# Shaping a Minibinder Against a Chryseobacterium Phosphatase

The target was a phosphorylated carbohydrates phosphatase from Chryseobacterium. Its binding site spanned helices, strand and loops, mixing methionines and leucines with polar and charged side chains.

Target sequence: MALKAVLFDMDGVIVDTEPLHRKAYFKTFNELEIIVSENLYTSFTGSSTKKVCETLINEFDLSHSHEDIAHIKRTYFKDFFYNDEEFDLIPGVKQLIEHYHENDMKLILASSATMTTINMVFEKFGLEKYFSGKISGADLKESKPHPEVFLLAAKMANEPVENCMVIEDSTNGILAAHRAQIFCSAYRSQHSKNQDYTLANIVVSDYAELELDKITKYF

The binder had 64 residues, forming two helices and an acidic tail.

Starting sequence: QDYDEEAIEELARALFEAIGALLIFLMSDPRVTDAERELLMMLYMENQEVRSELFGDDDDDDDN

Predicted structure:
């Protein structure tokens, strides 16, 4: 057996877009002239943008449509995405991606984000040339923790699951990899909260620990 | 009734979404060969690239 493909999650693994979403939302709240408390904002965790917009309309009796509010937020998000100097790749991930590519690993991005956001990240950071394929979980019938996205990613790589490794950071993503029967390396950052790493095969906090000379012993 | 630009755009968006879903479905079929799957993957990525170029301003991400 030999490792042939690496299946990357995006958020929490390659980039962290949550600060950008937060900034975009609070600019949107200001434009709508509403005051959203931290408690209300925190309650949006886990909700789609559409559901957030519905809640804002009902809570603040807004005349805007869902589409109007979503458009305002998306416009601010794009501005911060391209102009926020603190938004950058997660430390060490670019070097790891380059290392895998130089050693003929097939790289597939398997993310819950929309393809639009995936393409924005790939364009901004010049990642397209390293990846053989991209899949958006938003285009799939089932979402993590269902294994569909990782099973499809392995098929895109034309590799059996035993030749693949998932890199994930979240409880649901780790469970999805486990259910797919794919070796899972979990990345634990200092900002990770309430994630369950029990089903990961290994847990790392530094991407140097995932270089091939460290991990090929498991394959 | 006459089509307007907004109705044509909505129809085109729905078409790209349906094509993407079909390509995902076909890539998942166990009867598809490795060579056919590579072609389907290229078509899926091309479809999604064009969709993003035409309609990306209207796409929303889940925040989770």
């Amino acid at each position: 057996m030999a490792l042939k493909a690496v299946l990357f999650d995006m958020d929490g693994v390659i980039v962290d877009t949550e600060p950008l979403h937060r900034k975009a939302y609070f600019k949107t709240f200001n434009e709508l002239e509403i005051i959203v408390s931290e408690n209300l904002y925190t309650s949006f965790t886990g909700s789609s943008t559409k559901k957030v917009c519905e809640t804002l309309i009902n809570e603040f009796d807004l005349s805007h449509s869902h589409e109007d509010i979503a458009h305002i937020k998306r416009t601010y998000f794009k501005d911060f995405f391209y102009n926020d100097e603190e938004f950058d790749l997660i430390p060490g991930v670019k070097q790891l991606i380059e290392h895998y590519h130089e050693n003929d690993m097939k790289l597939i991005l398997a993310s819950s984000a929309t393809m639009t956001t995936i393409n924005m990240v790939f364009e901004k950071f010049g990642l397209e040339k390293y990846f053989s394929g991209k899949i958006s979980g938003a285009d799939l019938k089932e979402s993590k923790p269902h294994p569909e996205v990782f099973l499809l990613a392995a098929k895109m790589a034309n590799e059996p699951v035993e030749n693949c490794m998932v890199i994930e950071d979240s409880t649901n993503g780790i469970l999805a990899a486990h259910r797919a029967q794919i070796f899972c390396s979990a990345y634990r950052s200092q900002h990770s909260k309430n994630q369950d790493y029990t089903l990961a095969n290994i847990v790392v906090s530094d991407y140097a620990e995932l270089e091939l000379d460290k991990i090929t012993k498991y394959f | 009734q006459d089509y307007d630009e907004e109705a044509i755009e909505e129809l085109a968006r729905a078409l790209f979404e349906a094509i993407g879903a079909l390509l995902i479905f076909l890539m998942s079929d166990p009867r598809v060969t490795d060579a056919e799957r590579e072609l389907l993957m290229m078509l899926y990525m091309e479809n999604q690239e064009v969709r993003s170029e035409l309609f990306g301003d209207d796409d929303d991400d889940d925040d989770n």

All structures and effects on binding came from computation, and none was measured. Each step applied one or more swaps to the incumbent, the best design so far.

## Step 1: Q48→F

After Q48→F, the binder showed a loss in predicted affinity, and the starting design remained the incumbent. Q48, in helix 2, had rested against target M115 and hydrogen-bonded to target D139. The variant could not be placed reliably, perhaps because phenylalanine adds bulk and offers a carboxylate no hydrogen bond.

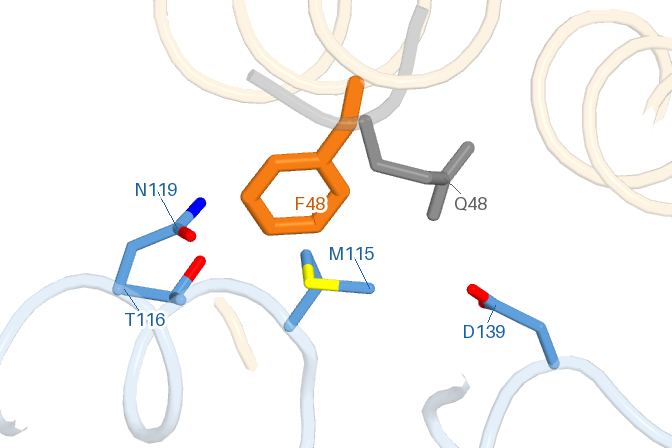
Q48→F near target M115 and D139, with the old side chain gray, the new one orange and target residues blue. In every panel, a dashed line is a polar contact in that particular model; some don't hold up in repeat predictions, and the text doesn't count them.

## Step 2: G56→W/D57→G/D60→Q

The binder with G56→W/D57→G/D60→Q was expected to bind less avidly than the incumbent and was discarded. In the tail, G56 had grazed target T116, while D57 and D60 had formed salt bridges with target K78 and R74, respectively. No dependable binding mode emerged. Lost charge or the bulky tryptophan could have been responsible.

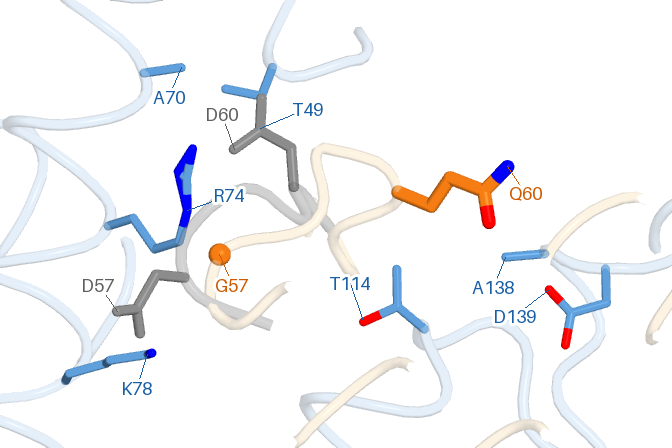
D57→G/D60→Q, overlaid on the earlier pose, near target R74 and K78.

## Step 3: M41→A/M42→H

A double swap in helix 2, M41→A/M42→H, strengthened predicted binding and became the incumbent. Alanine kept the methionine's contact with target M156, while position 42 made no lasting contact before or after. Binder D34 and R37 gained hydrogen bonds to target N158 as binder E38 lost its own, and the tail traded hydrogen bonds for packing at target T114. A smaller residue 41 may have let the helix settle differently, but neither swap was tested alone.

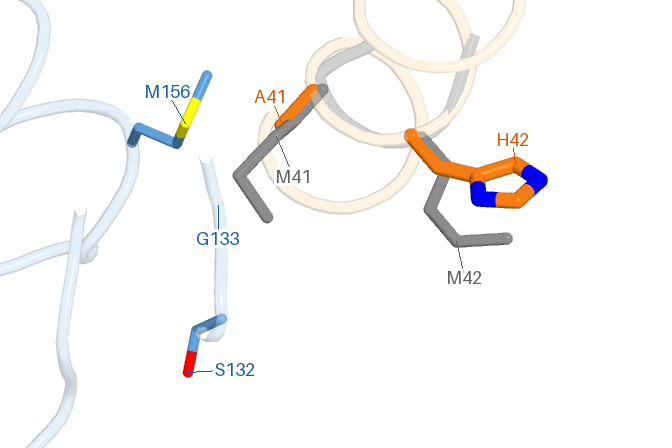
M41→A/M42→H with target S132, G133 and M156.

## Step 4: Y44→H

The Y44→H variant was dropped, being predicted to bind far worse. The helix 2 tyrosine had lain against target M115 and M156 and hydrogen-bonded to target D139. Histidine left the binder's placement uncertain. Its shorter, more polar ring probably suited this methionine surface poorly.

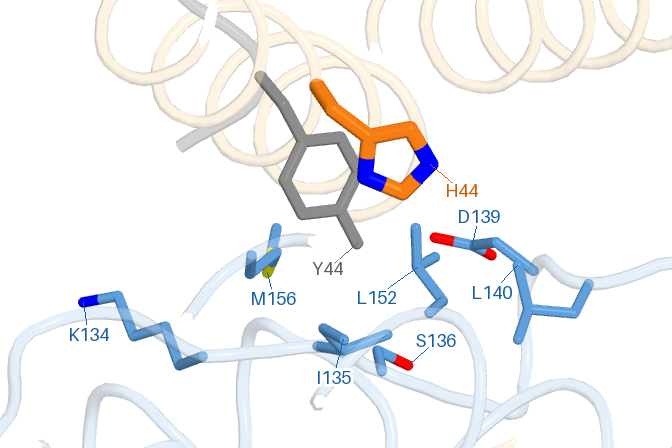
Y44→H with target S136, D139, L152 and M156.

## Step 5: E49→P/S52→A/D57→S

The binder bearing E49→P/S52→A/D57→S was modelled as engaging the target far less tightly than the incumbent, which stayed. Binder E49 and S52 had hydrogen-bonded to target N119 and T116, respectively, and D57 had made a backbone hydrogen bond to target R74. No convincing complex resulted. Proline, which interrupts helical hydrogen bonding, may have distorted helix 2, although its effect was not isolated.

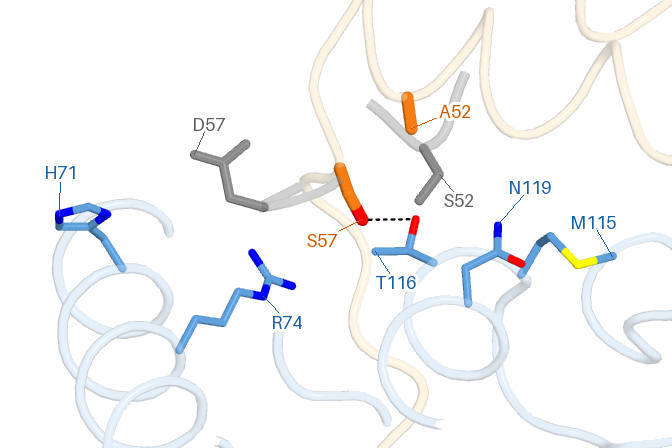
S52→A/D57→S with target R74, M115 and T116.

## Step 6: M45→D

In computed binding, the M45→D variant greatly underperformed the incumbent and was rejected. M45, in helix 2, had covered target strand residues G133 and K134. With aspartate, the binder found no reliable position. The nearby lysine apparently could not compensate for replacing a long nonpolar side chain with a short charged one.

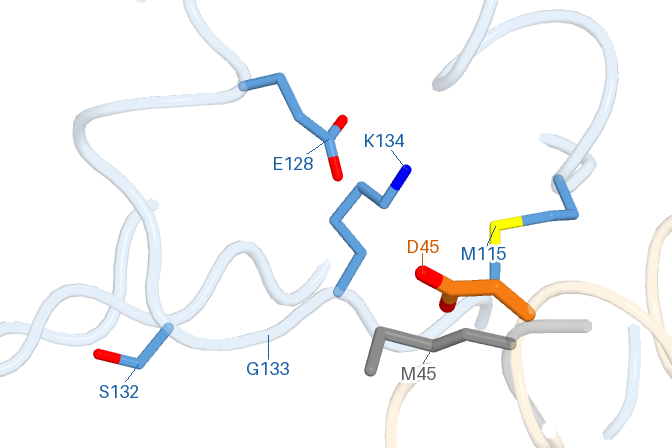
M45→D with target E128, G133 and K134.

## Step 7: I24→V/R37→K

After I24→V/R37→K, the binder showed a large loss in predicted affinity, so the incumbent stood. I24, in helix 1, had touched target D139, L140 and L152. R37, in helix 2, had leaned on target K155 and N158 and hydrogen-bonded to the latter. Though both swaps were conservative, the complex became ill defined. Valine's shorter reach, the loss of arginine's guanidinium group, or both may have mattered.

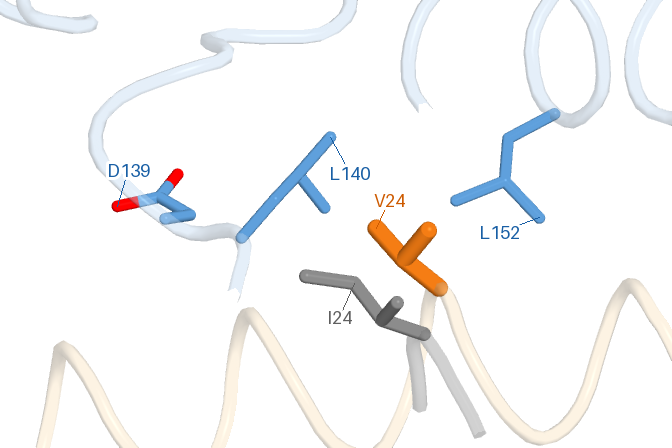
I24→V with target D139, L140 and L152.

## Step 8: R37→E

The binder with R37→E was expected to bind far less avidly than the incumbent and was set aside. Glutamate might seem a natural partner for target K155, yet it gave no trustworthy pose. Arginine's packing along target K155 and N158, with its hydrogen bond to N158, probably counted for more than charge matching.

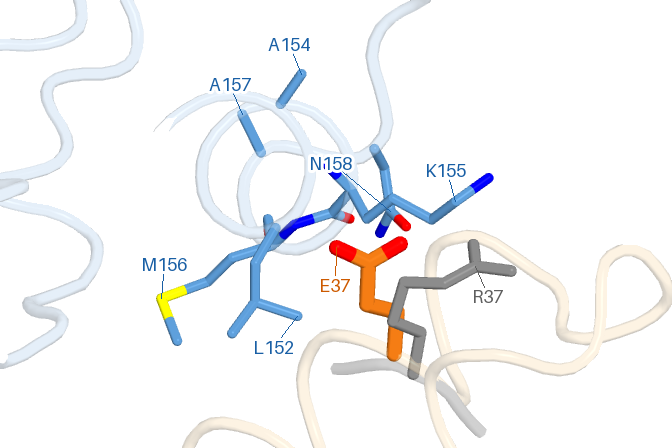
R37→E, overlaid on the earlier pose, near target K155 and N158.

## Step 9: M27→I

A helix 1 swap, M27→I, strengthened predicted binding and was carried forward. Methionine had contacted target L152 and M156, whereas isoleucine kept only L152. The binder also lost hydrogen bonds to target N119 and T116 and a salt bridge to target R74. These contacts did not explain the gain.

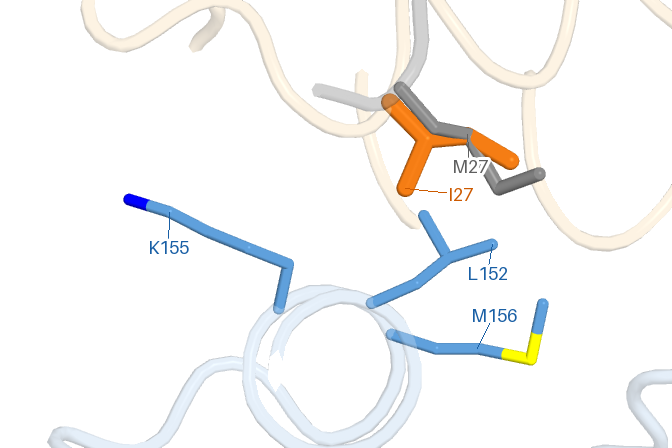
M27→I with target L152, K155 and M156.

## Step 10: I27→E/E49→H/N64→L

The I27→E/E49→H/N64→L variant was dropped, with far worse predicted binding. I27 had sat against target L152, while binder E49 and N64 had only brushed target N119 and G46, respectively. The variant's placement was unresolved. Putting a charge against leucine was a plausible cause, though the other swaps could have contributed.

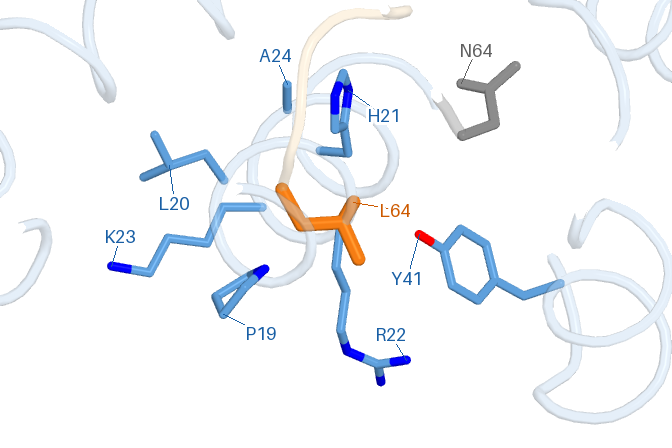
N64→L, overlaid on the earlier pose, near target L20, H21 and Y41.

## Step 11: E49→I/G56→E/D63→Q

The binder bearing E49→I/G56→E/D63→Q was predicted to engage the target less tightly than the incumbent and was not kept. In the tail, E56 gained salt bridges to target R74 and K78, and Q63 removed a like-charge approach to target D11. Position 49 remained barely in contact. However, binder Y44 lost its packing on target M115 and its hydrogen bond to the target S136 backbone, and binder S52 lost its bond to target T116. Those losses may have outweighed the improved charge pairing.

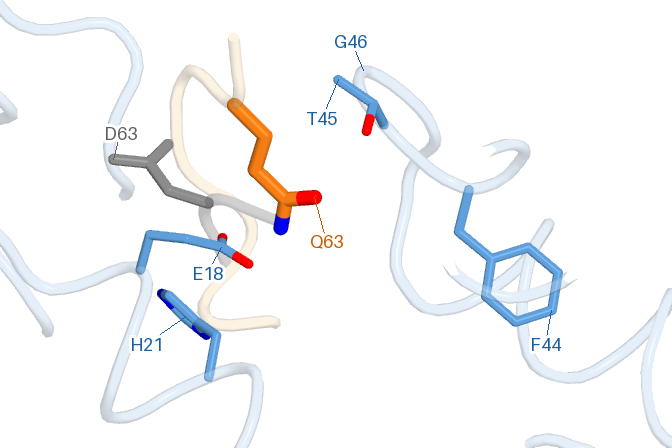
D63→Q near target H21 and G46, with the old binder overlaid on the new pose.

## Step 12: A21→D/S52→A/D57→G

In computed binding, the A21→D/S52→A/D57→G variant outperformed the incumbent and replaced it. Position 52 exchanged a hydrogen bond to target T116 for packing on target M115. D21, in helix 1, just reached target K141, and position 57 lost its salt bridge to target K78.

Binder I27, M45 and E49 gained contacts with target K155, M156 and N119, respectively, while binder I24 and Y44 lost some packing. Alanine against methionine may have helped, but no single swap could be credited. S52→A had also appeared in step 5, showing how a losing combination can contain an acceptable swap.

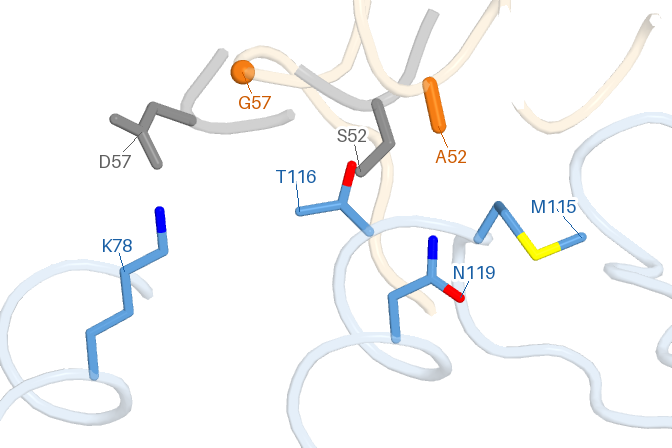
S52→A/D57→G with target K78, M115 and T116.

## Step 13: E38→D/D61→R

After E38→D/D61→R, the binder showed rough parity in predicted affinity with the incumbent, which was retained. The pose shifted, and D38 in helix 2 hydrogen-bonded to target N158, which E38 had only skimmed. In the tail, R61 rested on target S48, giving up the aspartate's hydrogen bonds to target T49, T114 and T117. Gains and losses may have cancelled.

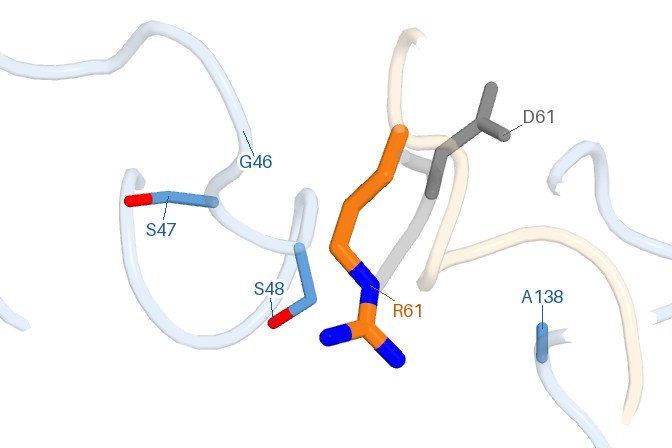
D61→R near target G46, S47 and S48, with the old binder overlaid on the new pose.

## Step 14: D34→N/E38→N/R51→M

The binder with D34→N/E38→N/R51→M was expected to bind far less avidly than the incumbent and was discarded. With three charges gone from helix 2, the binder moved. Position 34 lost its packing and backbone hydrogen bond with target N158, N38 only grazed target K155, and position 51 lost a faint contact with target D139. Binder M45 also left target G133. Losing the hold on N158 probably contributed, though the swaps were not separated.

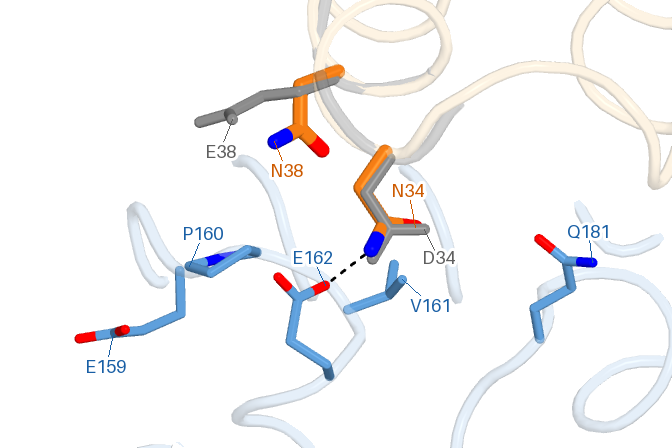
D34→N/E38→N near target E159, P160 and E162, with the old binder overlaid on the new pose.

## Step 15: D34→E

A charge-preserving swap, D34→E, left predicted binding about as it was, and the incumbent stayed. E34 kept the packing and backbone hydrogen bond with target N158, and binder G57 gained a backbone hydrogen bond to target R74. A bond made through the backbone plausibly depended little on side-chain length.

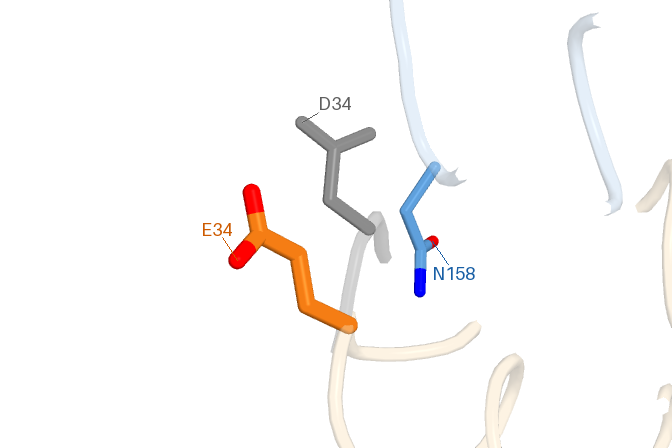
D34→E with target N158.

## The resulting design

The best design came from step 12 and carried A21→D/M27→I/M41→A/M42→H/S52→A/D57→G. It was predicted to bind far better than the start, with a confidently modelled interface.

Final sequence: QDYDEEAIEELARALFEAIGDLLIFLISDPRVTDAERELLAHLYMENQEVRAELFGGDDDDDDN

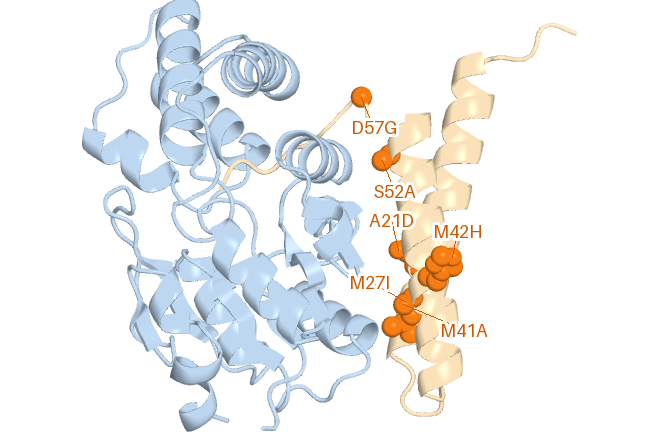
The final complex, with the target pale blue, the binder pale orange and side chains that differ from the start as orange spheres.

The predictions favored a nonpolar center on the binder: I24 and I27 against target L152, small A41, aromatic Y44 and long M45 around target M156, and A52 against target M115. Polar side chains bordered it. An acidic residue at 34 and arginine at 37 held target N158, binder Q48 hydrogen-bonded to target D139, and binder E49 paired with target N119 and K134. In the tail, D61 bonded to target threonines, although it could be replaced alongside E38→D at no clear cost.

The predictions disfavored histidine at binder position 44, acids at 37 or 45, and phenylalanine at 48. Combined swaps also cautioned against proline in helix 2, charge at 27, shortening residues 24 and 37 together, neutralizing 34, 38 and 51 together, and gaining tail salt bridges at the expense of helix 2 contacts.